Client: The target is cell division protein ZapC from Paraphotobacterium marinum: MIVKKWNTMDKPQIDWSWSFRDELKSLVLLSSDKREFKLNLCEKNIGHLSFVNRQFTVDDASNFDEFHDAISCFEYTDDIKFHIILHAIACKNFQKPMMPKSWFFKEQDQPLSPQNAEIVTLTCLAGDTSRFLVIDSSESASLLLLIEQKGIHLNSNKRLEFCECIKVMNNRLRLFIKEPKIMDLVG

The starting nanobody, numbered sequentially, is: QVQLVQSGGGLVQAGGSLRLSCAASVRLSSDYVMGWYRQAPGKQRELVADISGLFWMYYADSGKGRFTISRDNAKNTVYLQMNRLKPEDTAVYYCHAFNESSRRLGAWGQGTQVTVSS

Co-folded model of the target and the binder:
Amino acid sequence: MIVKKWNTMDKPQIDWSWSFRDELKSLVLLSSDKREFKLNLCEKNIGHLSFVNRQFTVDDASNFDEFHDAISCFEYTDDIKFHIILHAIACKNFQKPMMPKSWFFKEQDQPLSPQNAEIVTLTCLAGDTSRFLVIDSSESASLLLLIEQKGIHLNSNKRLEFCECIKVMNNRLRLFIKEPKIMDLVG
Amino acid sequence: QVQLVQSGGGLVQAGGSLRLSCAASVRLSSDYVMGWYRQAPGKQRELVADISGLFWMYYADSGKGRFTISRDNAKNTVYLQMNRLKPEDTAVYYCHAFNESSRRLGAWGQGTQVTVSS
């Protein structure tokens, strides 16, 4: 029997579903052909486990397109892009409410009013700057997903890992300015 | 030339747990589908679980909910955690690696006996 490789860049469909796997202690996305994608959103970070087992929605699909476009300019492998996008959607849907943790980051001169699916930067007090995907935002604060594959140190004692989320007041955000591709400039 | 070396089998009582390991001679990239098969006496070799890349997993019904496949790229190793073992899980377990991008032939581990006593 020939085993066909699962295409990791196929867009999820509405017949896919979210589920919590007790044996993995984490969220999975189930495809219609019964394959599983394991997410790193752990039980302790999920607000209401009873609402996790539900269909992949039209809104999830719309968010998929927006997040895909947002990260398309970066040189990630397809597998890593899929990982980022699914974590962004999962965090948006299922992350338990959190207080802003803005004290790790320098305040900017003017507050940003970010849109969902924008890329922003935060600067730690030590001076290191890191890129984040805006998952959800309000007038004063935004839920952000870390897109630096190696993770970052928030300070000497705290790390934030790839695709973990953090809530931060908007006055710490700076819009990431994408450089145009050479082809776009010539074109 | 992929070489797969297995470890971790043995005798266990029903309800017990075992963890099988399979170390590869090559880097386990996202191009590899790694899997565990088993073969009981008088039966054909059957898929138990596989993992594609780092994040995509499949479990056969016989072990779904009891078995967990995982992959540690730093150690070039794939694992099968088997919990709540039953006498019908008794078999020789084989690790398998297949590189879909290169279309090279797959490789098999040497086999590990798992025996579950009642």

Consultant: All structures and binding effects here are predictions, not measurements.

Client: The first design makes F55E, F98W and E100K. Binder F55 in CDR2 packs on target F37, D79 and H83; in CDR3, F98 has no steady contact and E100 touches target K5. Where is it predicted to stand against the start?

Consultant: Far ahead, becoming the running best. The pose shifts: E55 forms a salt bridge with target K38, K100 another with target D79, and W98 meets target V3. Binder L54 settles onto target D79, I80 and H83. Complementary charges probably help, though no mutation is isolated.

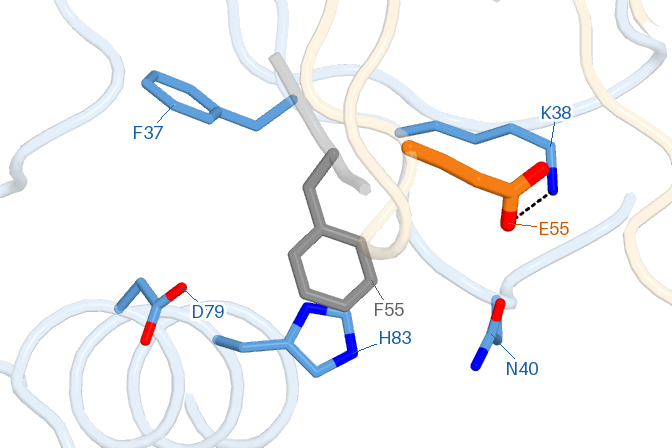
F55E near target F37, K38, D79 and H83, with old side chains gray, new ones orange and target residues blue. Only one of the repeated predictions is pictured each time, with dashes for its possible hydrogen bonds; the text goes by what most predictions agree on, which may be fewer bonds.

Client: Next come D50Y and E55M in CDR2, where D50 touches target W6 and E55 pairs with target K38. Is that a predicted downgrade?

Consultant: Yes, a large one, with no reliable pose. Methionine cannot keep the salt bridge, and tyrosine may crowd W6.

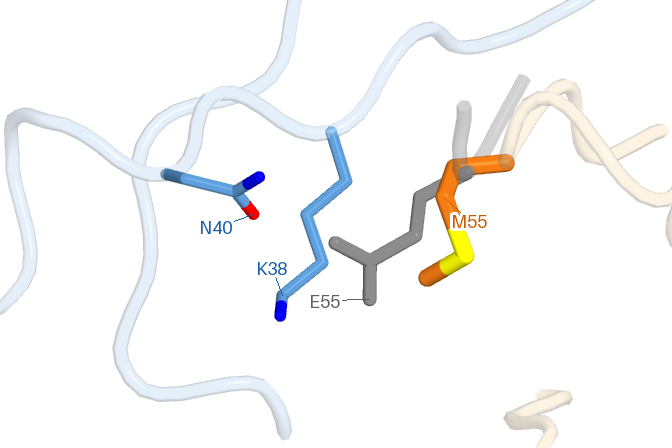
E55M near target K38 and N40.

Client: Binder L54 rests on target D79, I80 and H83. Would L54V be expected to help or hurt?

Consultant: Hurt, badly. Valine touches target F37 and D79 but loses I80 and H83, suggesting it is too short to cover that helix.

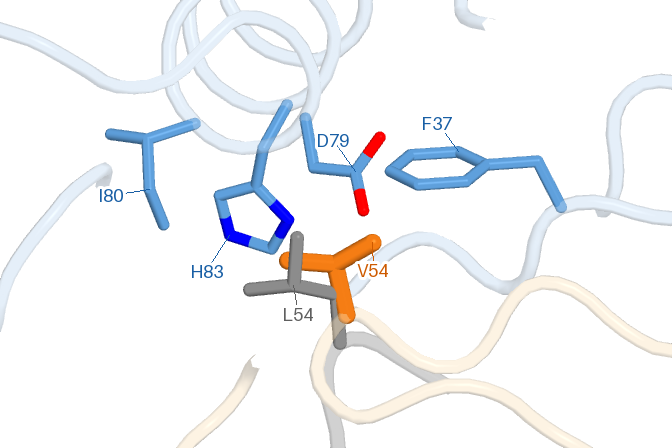
L54V near target F37, D79, I80 and H83.

Client: Binder S52 touches target W6, while R103 in CDR3 has no steady partner. Would S52N with R103D be preferred?

Consultant: Yes, it is predicted to bind better, and both carry forward. Neither new residue makes a steady contact, so the contacts leave the gain unexplained.

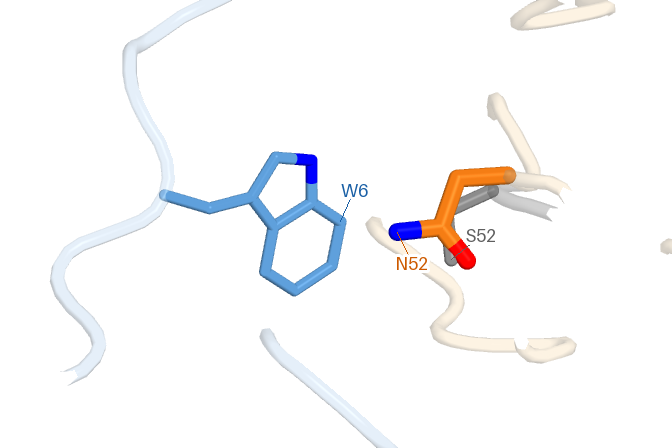
S52N near target W6.

Client: Binder W56 sits against target W6, F37, D79 and F82, and binder Y58 against target K4 and K34. Is W56L with Y58R a predicted improvement?

Consultant: No, a big step backward. L56 keeps W6 and F37 but loses D79 and F82, and both new residues touch target R35. Leucine probably underfills the aromatic site, while arginine brings positive charge to a basic patch.

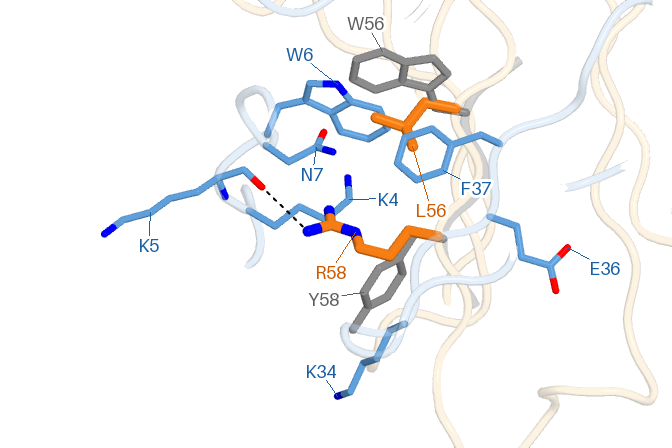
W56L and Y58R near target W6, K34 and F37.

Client: Now E55D, W56R and M57E. Besides E55's salt bridge and W56's aromatic contacts, this affects binder M57, which lies on target L24, E36 and K38. Where does the prediction put it?

Consultant: Far behind, without a dependable pose. Aspartate shortens the reach to K38, arginine puts charge among aromatics, and E57 may repel target E36. Any could contribute.

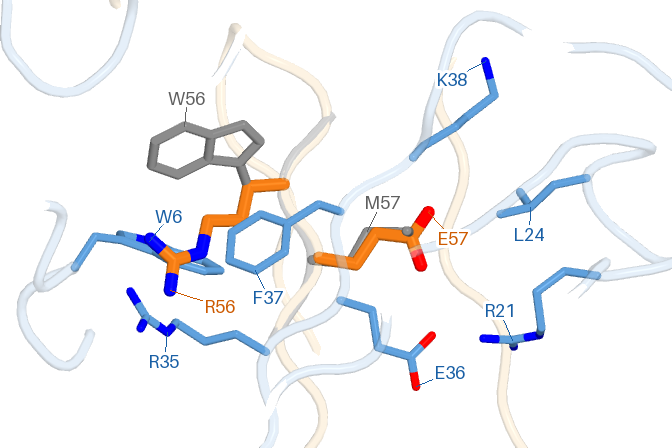
W56R and M57E overlaid on the earlier pose, near target W6, L24, E36 and F37.

Client: Binder W98 touches target V3. Should W98Y be considered a downgrade?

Consultant: No, a predicted upgrade, and the new running best. Y98 keeps V3, adds target K5 and hydrogen-bonds to target K4's backbone. A smaller ring with a hydroxyl seems to suit the target's N-terminal stretch.

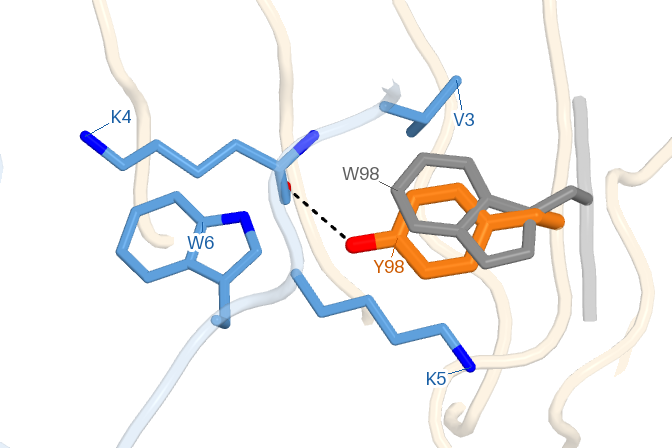
W98Y near target V3, K4, K5 and W6.

Client: Binder S30 in CDR1, and S101 and L105 in CDR3, lack steady contacts. Would S30D, S101D and L105I help or hurt?

Consultant: Neither, really, in the prediction, so they are dropped. The replacements also find no partner, though binder Y98 loses target K5.

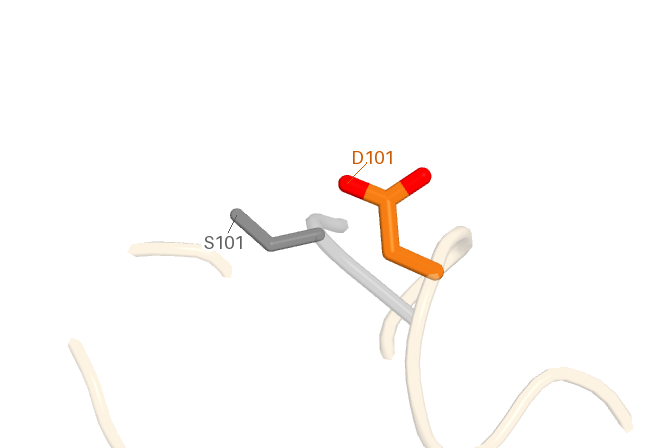
S101D, with no target residue close enough to draw.

Client: Binder N52 grazes target W6, and binder W56 now contacts target W6, M9, F37, D79 and F82. Would N52I with W56F be preferred?

Consultant: No, the running best is predicted to bind far better, and the variant has no convincing pose. Phenylalanine may be too small despite being aromatic, but N52I could share the blame.

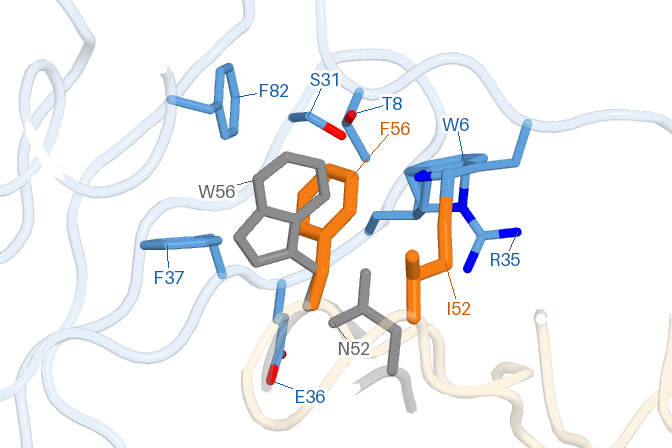
W56F and N52I near target W6, F37 and F82.

Client: Consider V33I, L54V and Y58S. Binder V33 in CDR1 touches target W6, L54 covers the target helix, and Y58 meets target W6 and K34. Is this a predicted improvement?

Consultant: No, it is much worse. I33 keeps W6, but V54 holds only target H83 and S58 just brushes target R35. Lost packing is the likely cause, consistent with L54V alone.

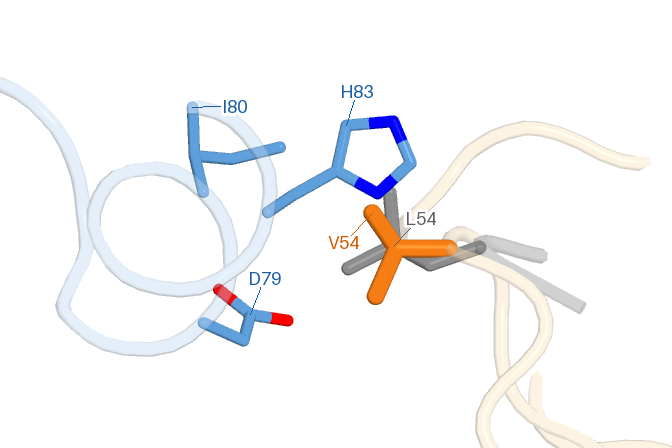
L54V near target D79, I80 and H83.

Client: N52S and E55F restore starting residues, where N52 skims target W6 and E55 pairs with target K38. Where does that stand?

Consultant: Far behind, as computed. S52 touches W6, F55 returns to target F37, D79 and H83, and binder L54 loses its helix contacts. Phenylalanine apparently takes leucine's place while giving up the salt bridge.

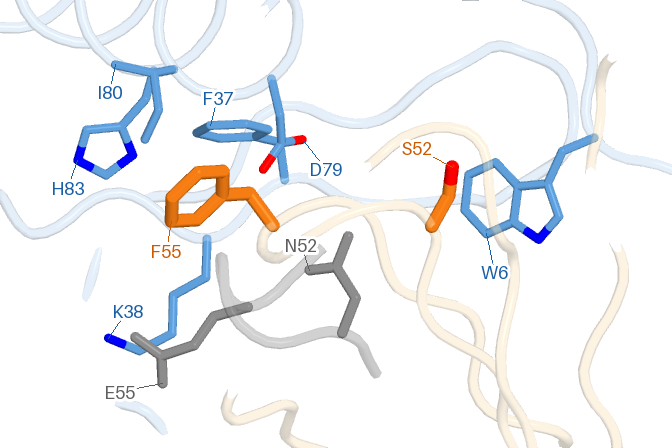
E55F and N52S near target W6, K38, D79 and H83.

Client: Binder L105 has no steady partner. Is L105I alone a predicted downgrade?

Consultant: No, essentially a lateral move, and it is not kept. I105 reaches target M1, but touching that probably flexible chain end seems to add little.

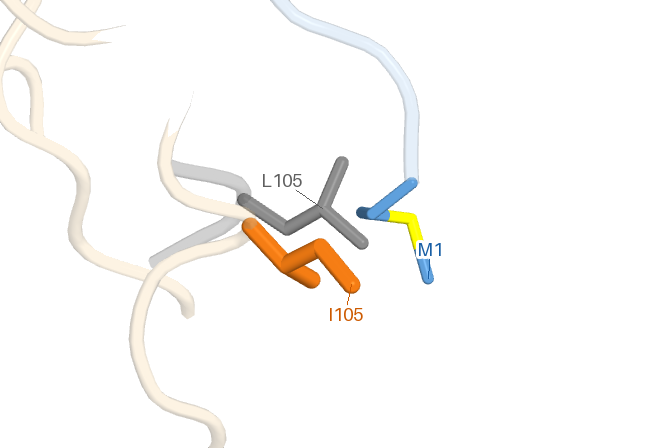
L105I near target M1.

Client: Binder D31 in CDR1 makes no lasting contact. Would D31N be expected to help or hurt?

Consultant: Neither, so the running best stands. N31 is also unengaged, and new framework contacts with target K34 and R21 bring no evident benefit.

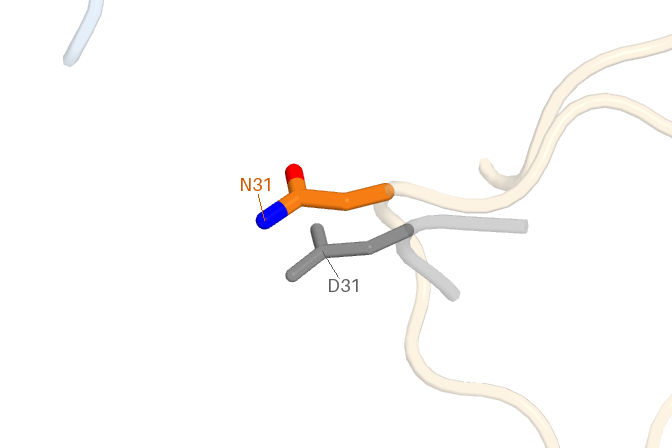
D31N, with no target residue near enough to show.

Client: Binder D50 lightly touches target W6, and binder K100 pairs with target D79. Would D50L with K100I be preferred?

Consultant: No, predicted binding is far worse, with no trustworthy pose. Isoleucine cannot form the salt bridge, though losing D50 may also matter.

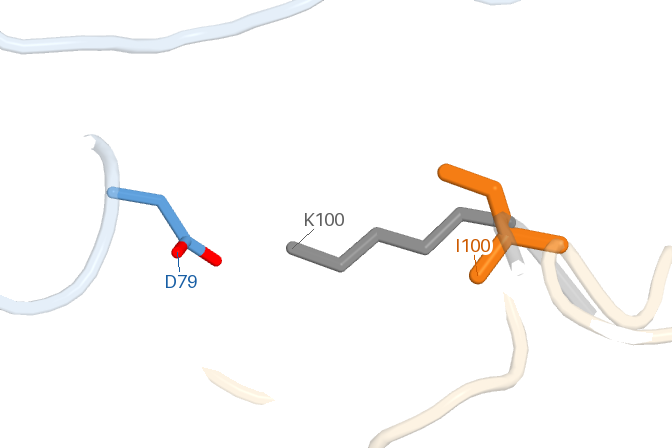
K100I near target D79.

Client: Binder V33 rests on target W6, and G106 in CDR3 has no steady contact. Is V33I with G106I an improvement?

Consultant: Yes, a predicted improvement, and both are kept. I33 stays on W6 and I106 finds no partner. Binder K100 gains packing and a hydrogen bond to W6's backbone, while binder Y98 loses its bond to target K4. A snugger fit around W6 may explain it, but neither mutation can be credited alone.

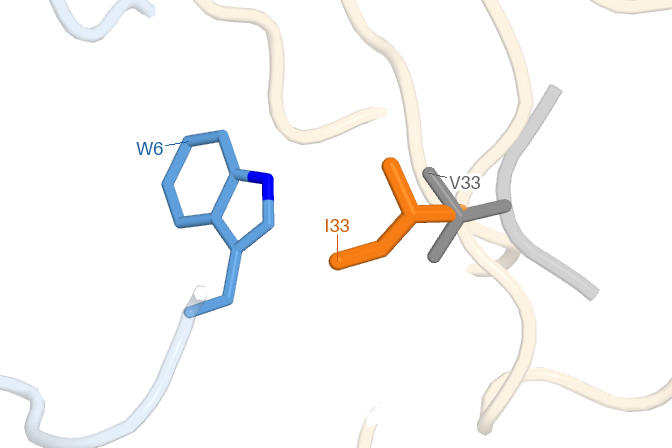
V33I near target W6.

Client: Binder Y59 in CDR2 packs on target E36 and shares a backbone hydrogen bond with target K34; binder D103 is unengaged. Where is Y59N with D103Q predicted to stand?

Consultant: Far behind. N59 hydrogen-bonds to E36 and Q103 to target K5, but these apparently cannot replace the ring's packing and the backbone bond.

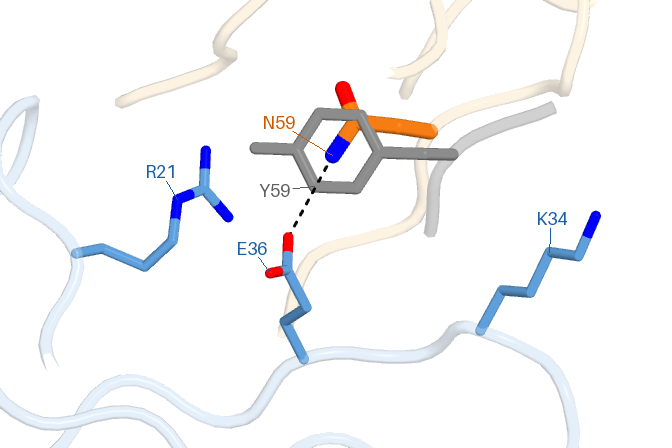
Y59N near target R21, K34 and E36.

Client: Which design is best overall?

Consultant: The one carrying V33I, S52N, F55E, W98Y, E100K, R103D and G106I, predicted to bind far better than the start: QVQLVQSGGGLVQAGGSLRLSCAASVRLSSDYIMGWYRQAPGKQRELVADINGLEWMYYADSGKGRFTISRDNAKNTVYLQMNRLKPEDTAVYYCHAYNKSSDRLIAWGQGTQVTVSS

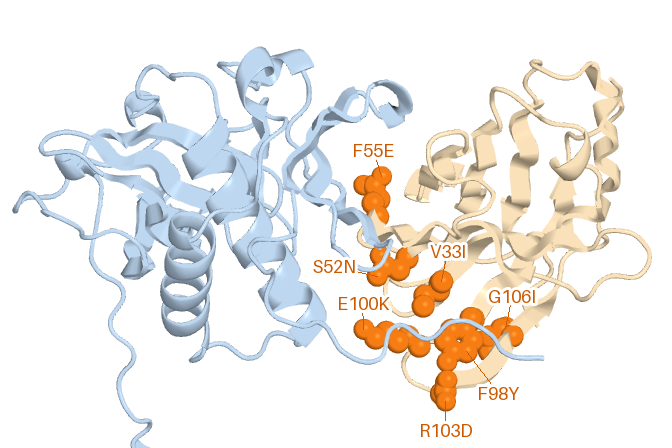
The final complex, target pale blue and binder pale orange, with side chains that differ from the start as orange spheres.

Client: What does this target want from a binder?

Consultant: The predictions favor an interface centered on CDR2. Binder L54 supplies a long enough aliphatic side chain for the target helix, W56 a large aromatic for target W6, F37 and F82, and M57, Y58 and Y59 pack along target residues 34 to 38, with 57 and 59 adding backbone hydrogen bonds. Opposite charges pair binder E55 with target K38 and binder K100 with target D79. Binder I33 offers hydrophobic contact to target W6, and tyrosine beats tryptophan at binder 98, beside target V3.

They disfavor shortening 54 and, on evidence from combined mutations, shrinking the aromatics at 56, 58 or 59, charging 56 or 57, removing either salt bridge, or putting bulky hydrophobic residues at 50. The changes tried at binder 30, 31, 101 and 105 make little predicted difference.